# Editing a nanobody against DNA polymerase III subunit chi

The target is DNA polymerase III subunit chi.

Target sequence: MTEVLFYHLQDTTLEKVLPPLLEKSVERGWRVAVQTGSEERAEALDAHLWTYREDSFLPHGTWRDSDAMNQPIVLTMDDGNPNNANVRFIVDTAGLPKDCATYDRIVFVFNGDDDEALGVARAAWTDGKSRGLDLTYWQTDERGRWQKRA

Starting nanobody: EVQLLESGGGEVQPGGSLRLSCAASGFTSIILGMSWYRQAPGKQREWVSTIGSGGKTFYAESVKGRFTISRDNAKNTLYLQMSSLRAEDTAVYYCAAYAKDPSVTVITRSTIEKYWGQGTLVTVKP

Structure prediction before any mutation:
Amino acid sequence: MTEVLFYHLQDTTLEKVLPPLLEKSVERGWRVAVQTGSEERAEALDAHLWTYREDSFLPHGTWRDSDAMNQPIVLTMDDGNPNNANVRFIVDTAGLPKDCATYDRIVFVFNGDDDEALGVARAAWTDGKSRGLDLTYWQTDERGRWQKRA
Amino acid sequence: EVQLLESGGGEVQPGGSLRLSCAASGFTSIILGMSWYRQAPGKQREWVSTIGSGGKTFYAESVKGRFTISRDNAKNTLYLQMSSLRAEDTAVYYCAAYAKDPSVTVITRSTIEKYWGQGTLVTVKP
């Protein structure tokens, strides 16, 4: 049942693509954990999510919040799931979680211009196939719209 | 001194309606967004709905189509119009606000101030 979507970033940035994806997730009633690779990265994304548009506000918390479990979106630096998310974003090339079945959807976002990130993404794909997960692969078109390629 | 004061809770029959209010006072910061949360007896607090400063709204799936969040900027008051109420909507409802200091031009640390009200009880009778 768990879907794993591999989102290949080309000619775009995480900062540009992540907020619309999170907005759609919350609009669908989902709870989301966003796994980052470092404290510095998490702090940058936290600041960005508060300010990416003046006329919108994306409800979220971070690992620093004592009440993180009360939020529809939580930024994490590890494989924890403090807000009982059913959707997990992996944005800094960590591997797939051991407990994939906890999630309805895993969104693995990676930068196509980074050879190390490509290697981790290929390993995660192989891992997901060996576990029998439902994998799909996505890229942006020339207009920045996500298109399924596999 | 920043205060959020909820009101409008009470007892209601299934299928009934209530309107919750949250009066915000004492803010010198820029309010980025306001939310409603609820906590049922024996359960964890859960997010209900959010409205951003520009009016964009978000709803938890369990309340979508039945609850409407709105804000009156002139009165600095947040509302939650609840309709088609069910027994599972029984909870203490909390108002929350998220604000930043207007003098902060670059957010480099957690400068977002989080404020909570004391809650107002909604009871939907069996």
């Amino acid at each position: 049942m768990t879907e794993v979507l591999f989102y290949h970033l080309q000619d775009t940035t995480l900062e540009k693509v992540l907020p619309p994806l999170l907005e759609k997730s919350v609009e669908r009633g989902w709870r989301v954990a966003v796994q980052t690779g470092s404290e510095e990265r998490a702090e940058a994304l936290d600041a960005h999510l508060w300010t990416y548009r003046e006329d919108s506000f994306l409800p979220h918390g971070t690992w620093r919040d004592s009440d993180a479990m009360n939020q529809p979106i939580v930024l994490t630096m590890d494989d924890g799931n403090p807000n009982n998310a059913n959707v997990r974003f992996i944005v800094d090339t960590a591997g797939l979680p051991k407990d994939c079945a906890t999630y309805d959807r895993i969104v693995f976002v990676f930068n196509g211009d980074d050879d190390e990130a490509l290697g981790v993404a290929r390993a995660a794909w192989t891992d997901g196939k060996s576990r029998g997960l439902d994998l799909t692969y996505w890229q942006t078109d020339e207009r920045g719209r996500w298109q399924k390629r596999a | 001194e920043v205060q959020l004061l909820e009101s409008g809770g009470g007892e209601v029959q299934p299928g009934g309606s209530l309107r919750l209010s949250c009066a915000a006072s004492g803010f010198t910061s820029i309010i980025l967004g306001m939310s409603w949360y609820r906590q049922a007896p024996g359960k964890q607090r859960e997010w209900v709905s959010t409205i951003g400063s520009g009016g964009k709204t978000f709803y938890a799936e369990s309340v979508k189509g039945r609850f409407t969040i709105s804000r009156d900027n002139a009165k600095n008051t947040l509302y939650l119009q609840m309709s088609s109420l069910r027994a599972e909507d029984t909870a203490v409802y909390y108002c929350a606000a998220y604000a930043k200091d207007p003098s902060v031009t670059v957010i480099t640390r957690s400068t977002i101030e989080k404020y909570w009200g004391q809650g107002t009880l909604v009871t939907v009778k069996p």

Every structure and binding outcome here comes from computation, not measurement.

1. The first mutant is L32Y/I112L. Binder L32, in CDR1, grazes target W50 and F57, while I112, in CDR3, rests against that same tryptophan. Predicted binding is weaker, so the starting design remains the current lead. The mutant has no reliable pose, leaving no contacts to explain the decline.

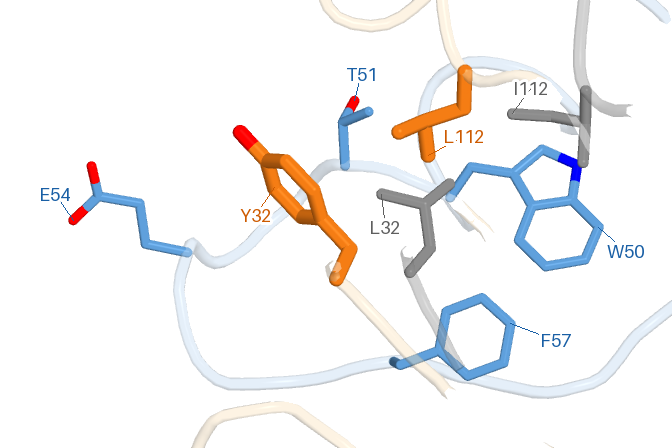
L32Y/I112L is shown near target W50, T51, E54 and F57, with old side chains gray, new ones orange and target residues blue. Here and below, any dashes link polar atoms that lie close in one sampled model; only those that persist from model to model count as bonds in the text.

2. T50->I/G54->R alters CDR2, where binder T50 lies against target F57 and P59, and G54 makes a backbone-to-backbone hydrogen bond with target D55. The mutant scores far below the current lead. Its placement is uncertain, but larger side chains may crowd this close approach.

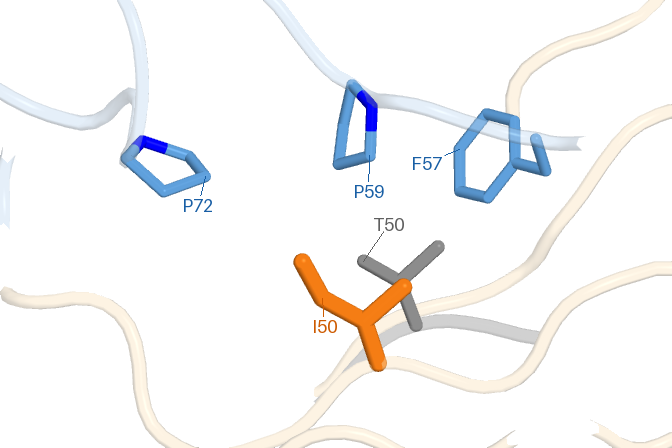
T50->I is shown with target F57, P59 and P72.

3. T50->M/Y98->S replaces the same threonine and a CDR3 tyrosine that contacts target W50 and F57. The pair is predicted to be strongly deleterious. No dependable pose emerges. Removing a ring from this aromatic patch is a plausible cost, although methionine may also fit poorly.

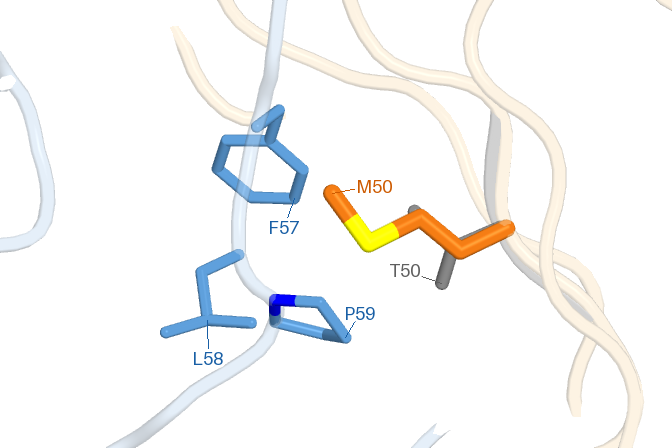
T50->M is laid onto the earlier design's pose beside target F57, L58 and P59.

4. F58->L/I107->P changes CDR2 and CDR3. Binder F58 spans target E23, V26, E27, L58 and P59, while I107 meets target A47 and T51. Predicted binding is much stronger, and this mutant becomes the current lead. Leucine keeps contact with target E27, and proline sits against target W50 and T51. In the framework, binder Y37 gains target P72 and binder Q44 gains target R31 and M69, although binder K56 loses its salt bridge to target E27. A smaller residue at 58 may let the framework settle closer, and proline may stiffen CDR3, but their contributions cannot be separated.

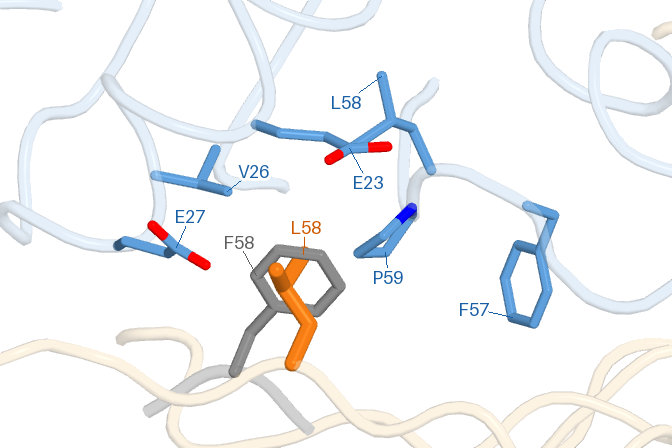
F58->L is shown among target E23, V26, E27, F57, L58 and P59.

5. In L32->F/K114->T, the leucine skims target W50 and F57, while the CDR3 lysine forms salt bridges with target D65 and D67 and hydrogen-bonds to the target H60 backbone. The pair is predicted to be neutral and is not kept. Phenylalanine packs against both aromatic residues, whereas threonine scarcely reaches target D67. Better packing may offset the lost salt bridges.

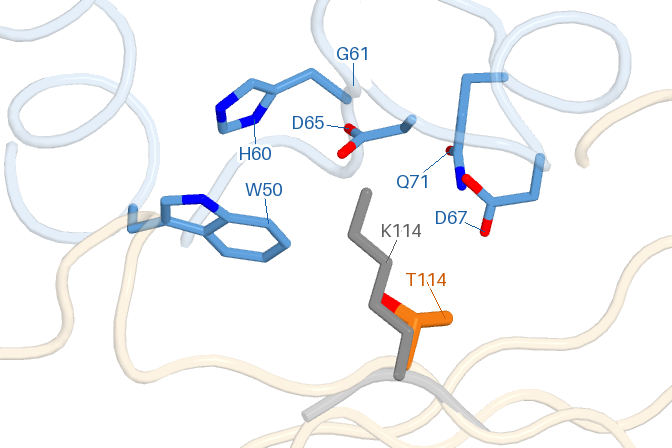
K114->T is shown with target H60, D65, D67 and Q71.

6. G33->R/R109->Q edits a CDR1 glycine that brushes target F57 and a CDR3 arginine that lies along target T62, R64 and D65, forming a salt bridge with the last. The mutant scores below the current lead. Binder R33 reaches target W50 and P59 and hydrogen-bonds to the target backbone at L58 and H60. Binder Q109 hydrogen-bonds to the target T62 backbone but cannot form the salt bridge. That loss, or the cost of placing a charge in a nonpolar patch, may outweigh the added contacts.

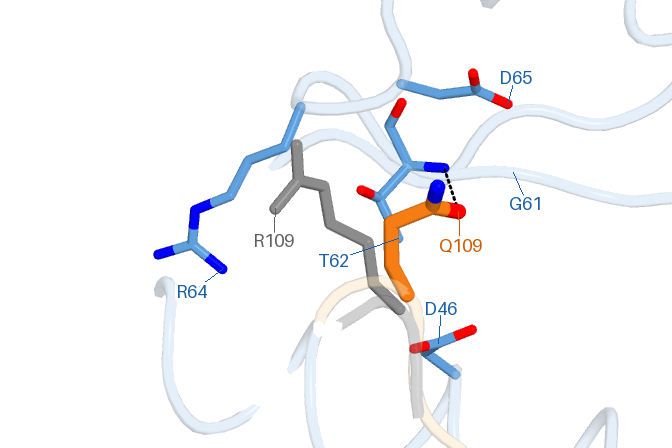
R109->Q is shown beside target D46, T62, R64 and D65.

7. G33->V/I112->Y replaces the glycine near target F57 and the isoleucine on target W50. Predicted binding is much weaker. Without a trustworthy pose the cause is uncertain, but position 33 may have little room for a side chain.

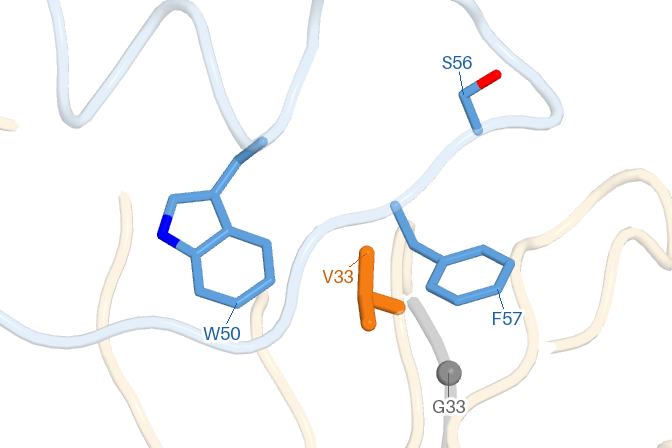
G33->V is shown near target W50, S56 and F57.

8. T108->G/I112->F lies within CDR3. Binder T108 lightly touches target D46, A47 and W50, and I112 leans on the tryptophan. These edits are expected to hurt considerably. Phenylalanine still meets target W50, but binder P107 loses that contact, and the framework loses contacts with target P72 and N83. Glycine may loosen the loop, or the new ring may displace it.

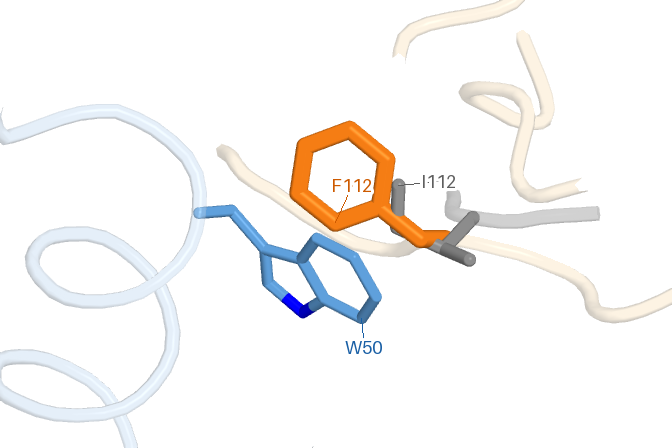
I112->F is shown against target W50.

9. K56->R/K114->R exchanges two lysines. Binder K56, in CDR2, touches target S56 and the like-charged R53, while K114 engages target H60, D65 and D67. The mutant scores above the current lead and replaces it. Binder R56 adds a salt bridge to target E23 and packing against D55, and binder R114 retains the lysine's partners. Arginine's longer reach at 56 is a plausible explanation, though neither edit is tested alone.

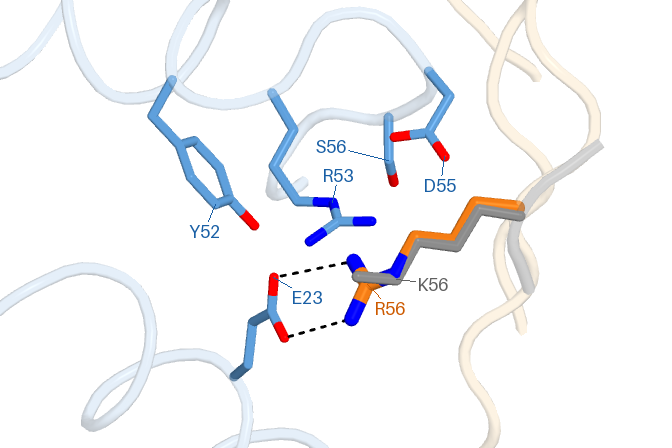
K56->R is shown with target E23, R53, D55 and S56.

10. G33->E/Y59->N changes two residues with marginal contacts, binder G33 beside target F57 and Y59, in CDR2, beside target E27. The pair is predicted to be highly deleterious. Glutamate presses against target F57, asparagine stays peripheral, and binder Q44 loses its contacts with target R31, M69 and N83. A side chain at 33 may again disturb how the nanobody sits, although removing the tyrosine could also matter.

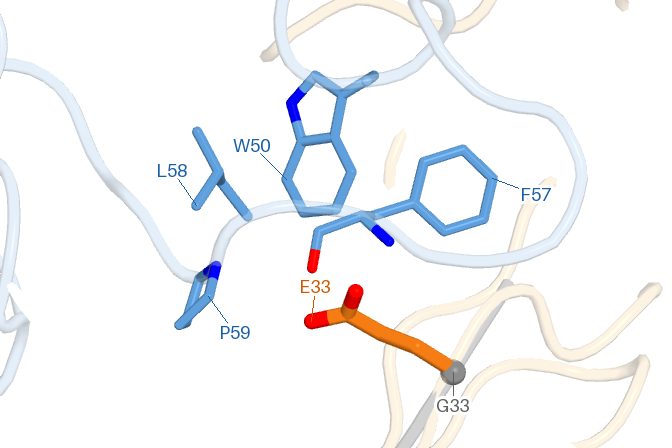
G33->E is shown near target W50, F57, L58 and P59.

11. I112->K/R114->K replaces the isoleucine on target W50 and the arginine that engages target H60, D65 and D67. Predicted binding is weaker. Binder K112 still touches the tryptophan, and K114 keeps the salt bridges but not the backbone hydrogen bond. Binder P107 also leaves target W50 and T51. A charge at 112 probably suits this nonpolar surface poorly.

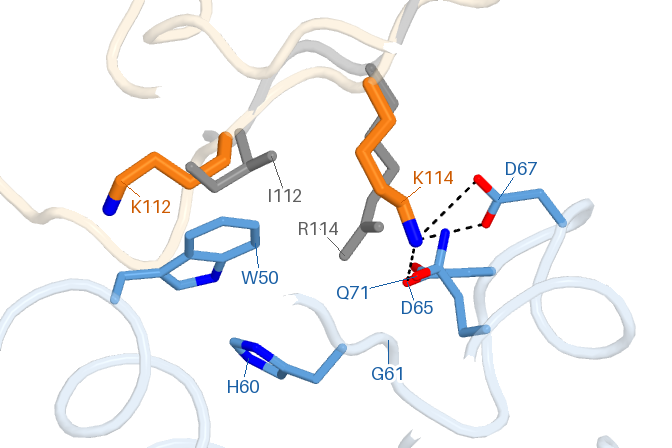
I112->K/R114->K is shown with target W50, H60, D65 and D67.

12. In T108->S/R114->E, the threonine only grazes target D46, while the arginine pairs with target D65 and D67. The mutant scores far below the current lead. Serine makes little contact, and glutamate hydrogen-bonds to target Q71 but sits close to the negative target D67. Repulsion would explain why glutamate fares worse than the uncharged threonine in mutant 5, although the accompanying edits differ.

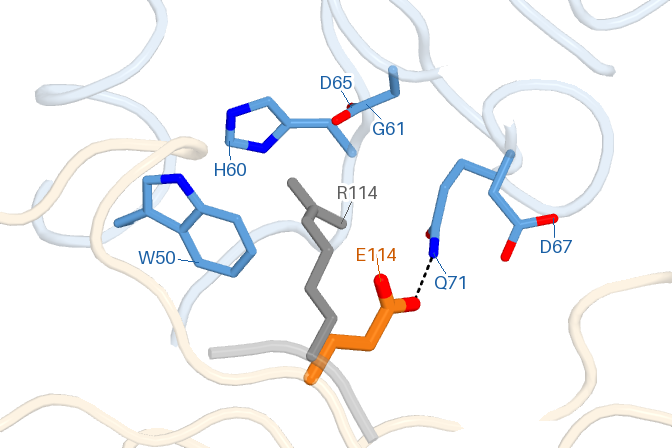
R114->E is shown beside target H60, D65, D67 and Q71.

13. R109->H/I112->Y edits the arginine that contacts target D46, T62, R64 and D65, along with the isoleucine on target W50. The combination is expected to hurt. Tyrosine maintains the tryptophan contact, but histidine hardly reaches the target, and binder P107 loses its packing. Losing arginine's reach and its salt bridge to target D65 is the likely cost, consistent with mutant 6.

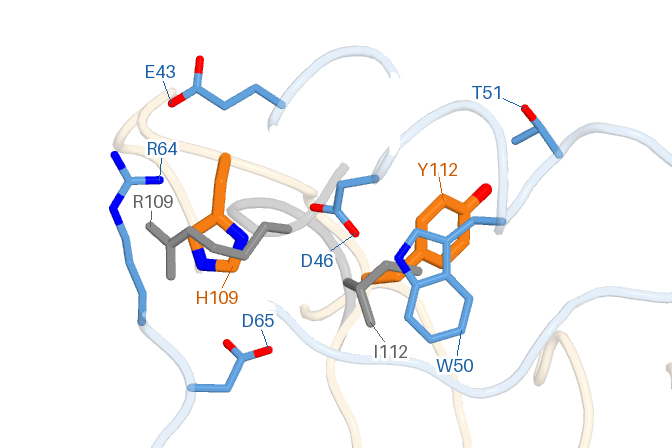
R109->H/I112->Y is shown near target D46, W50, R64 and D65, with the old binder laid onto the new pose.

14. I112->Y/R114->K again changes the residues facing target W50 and the target's D65 and D67 pair. Predicted binding is about the same, and the current lead is retained. Tyrosine rests on the tryptophan, and lysine preserves the salt bridges and the hydrogen bond to target H60, although binder P107 again loses its packing. This mutant differs from mutant 11 only at 112, suggesting that tyrosine suits that position better than lysine does.

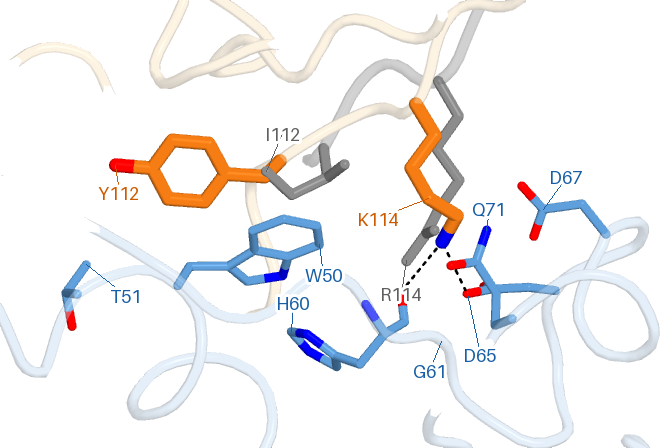
I112->Y/R114->K is shown with target W50, T51, H60, D65 and D67.

15. G52->L/T108->S replaces a CDR2 glycine that skims target D55, S56 and F57, and the threonine near target D46. Predicted binding is far weaker. The mutant cannot be placed with confidence. Leucine may block the approach of CDR2, but T108->S also appears in mutant 12 and could contribute.

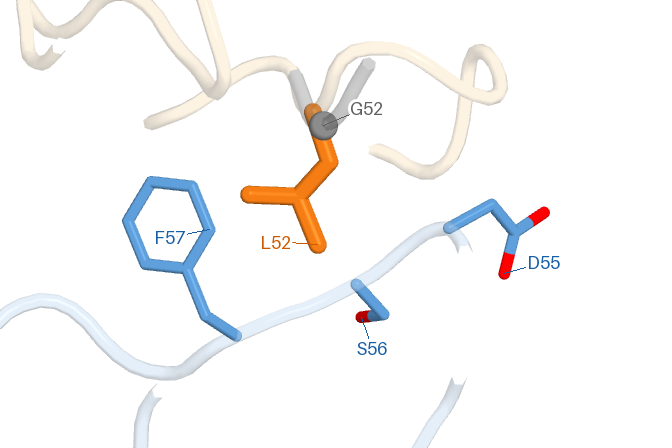
G52->L is shown beside target D55, S56 and F57.

The best design overall is mutant 9, which carries K56->R/F58->L/I107->P/K114->R. Its predicted binding is much stronger than that of the starting nanobody, and its interface is modelled with confidence.

Final nanobody: EVQLLESGGGEVQPGGSLRLSCAASGFTSIILGMSWYRQAPGKQREWVSTIGSGGRTLYAESVKGRFTISRDNAKNTLYLQMSSLRAEDTAVYYCAAYAKDPSVTVPTRSTIERYWGQGTLVTVKP

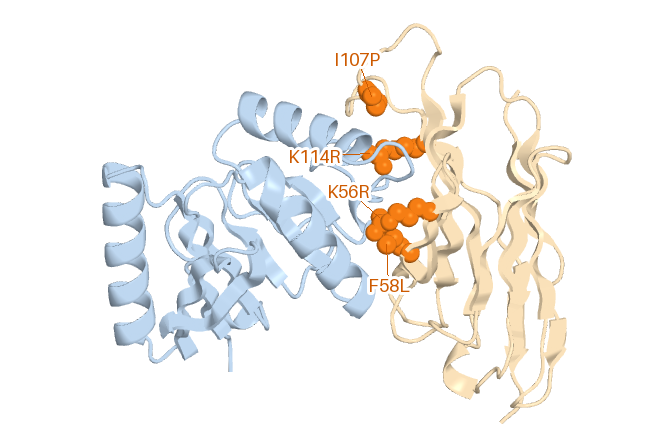
The final complex is shown with the target pale blue, the binder pale orange and side chains that differ from the start as orange spheres.

The predictions favor a binder that covers the target's aromatic W50 and F57 with uncharged side chains, here binder T50, Y98, P107 and I112. Tyrosine can be tolerated at 112. Around this patch they favor long, positive side chains that reach the target's acids: binder R56 to E23, R109 to D65, and arginine or lysine at 114 to D65 and D67. Leucine at binder 58 is favored together with proline at 107, while framework Y37, Q44, R45, W47, E61 and W116 extend the interface.

The predictions also favor keeping binder G33, G52, G54 and T108, and avoiding bulk at 50, a small residue at 98, a shorter neutral residue at 109, lysine at 112 or an acid at 114. Because every mutant carries paired edits, most of these single-position preferences remain inferences.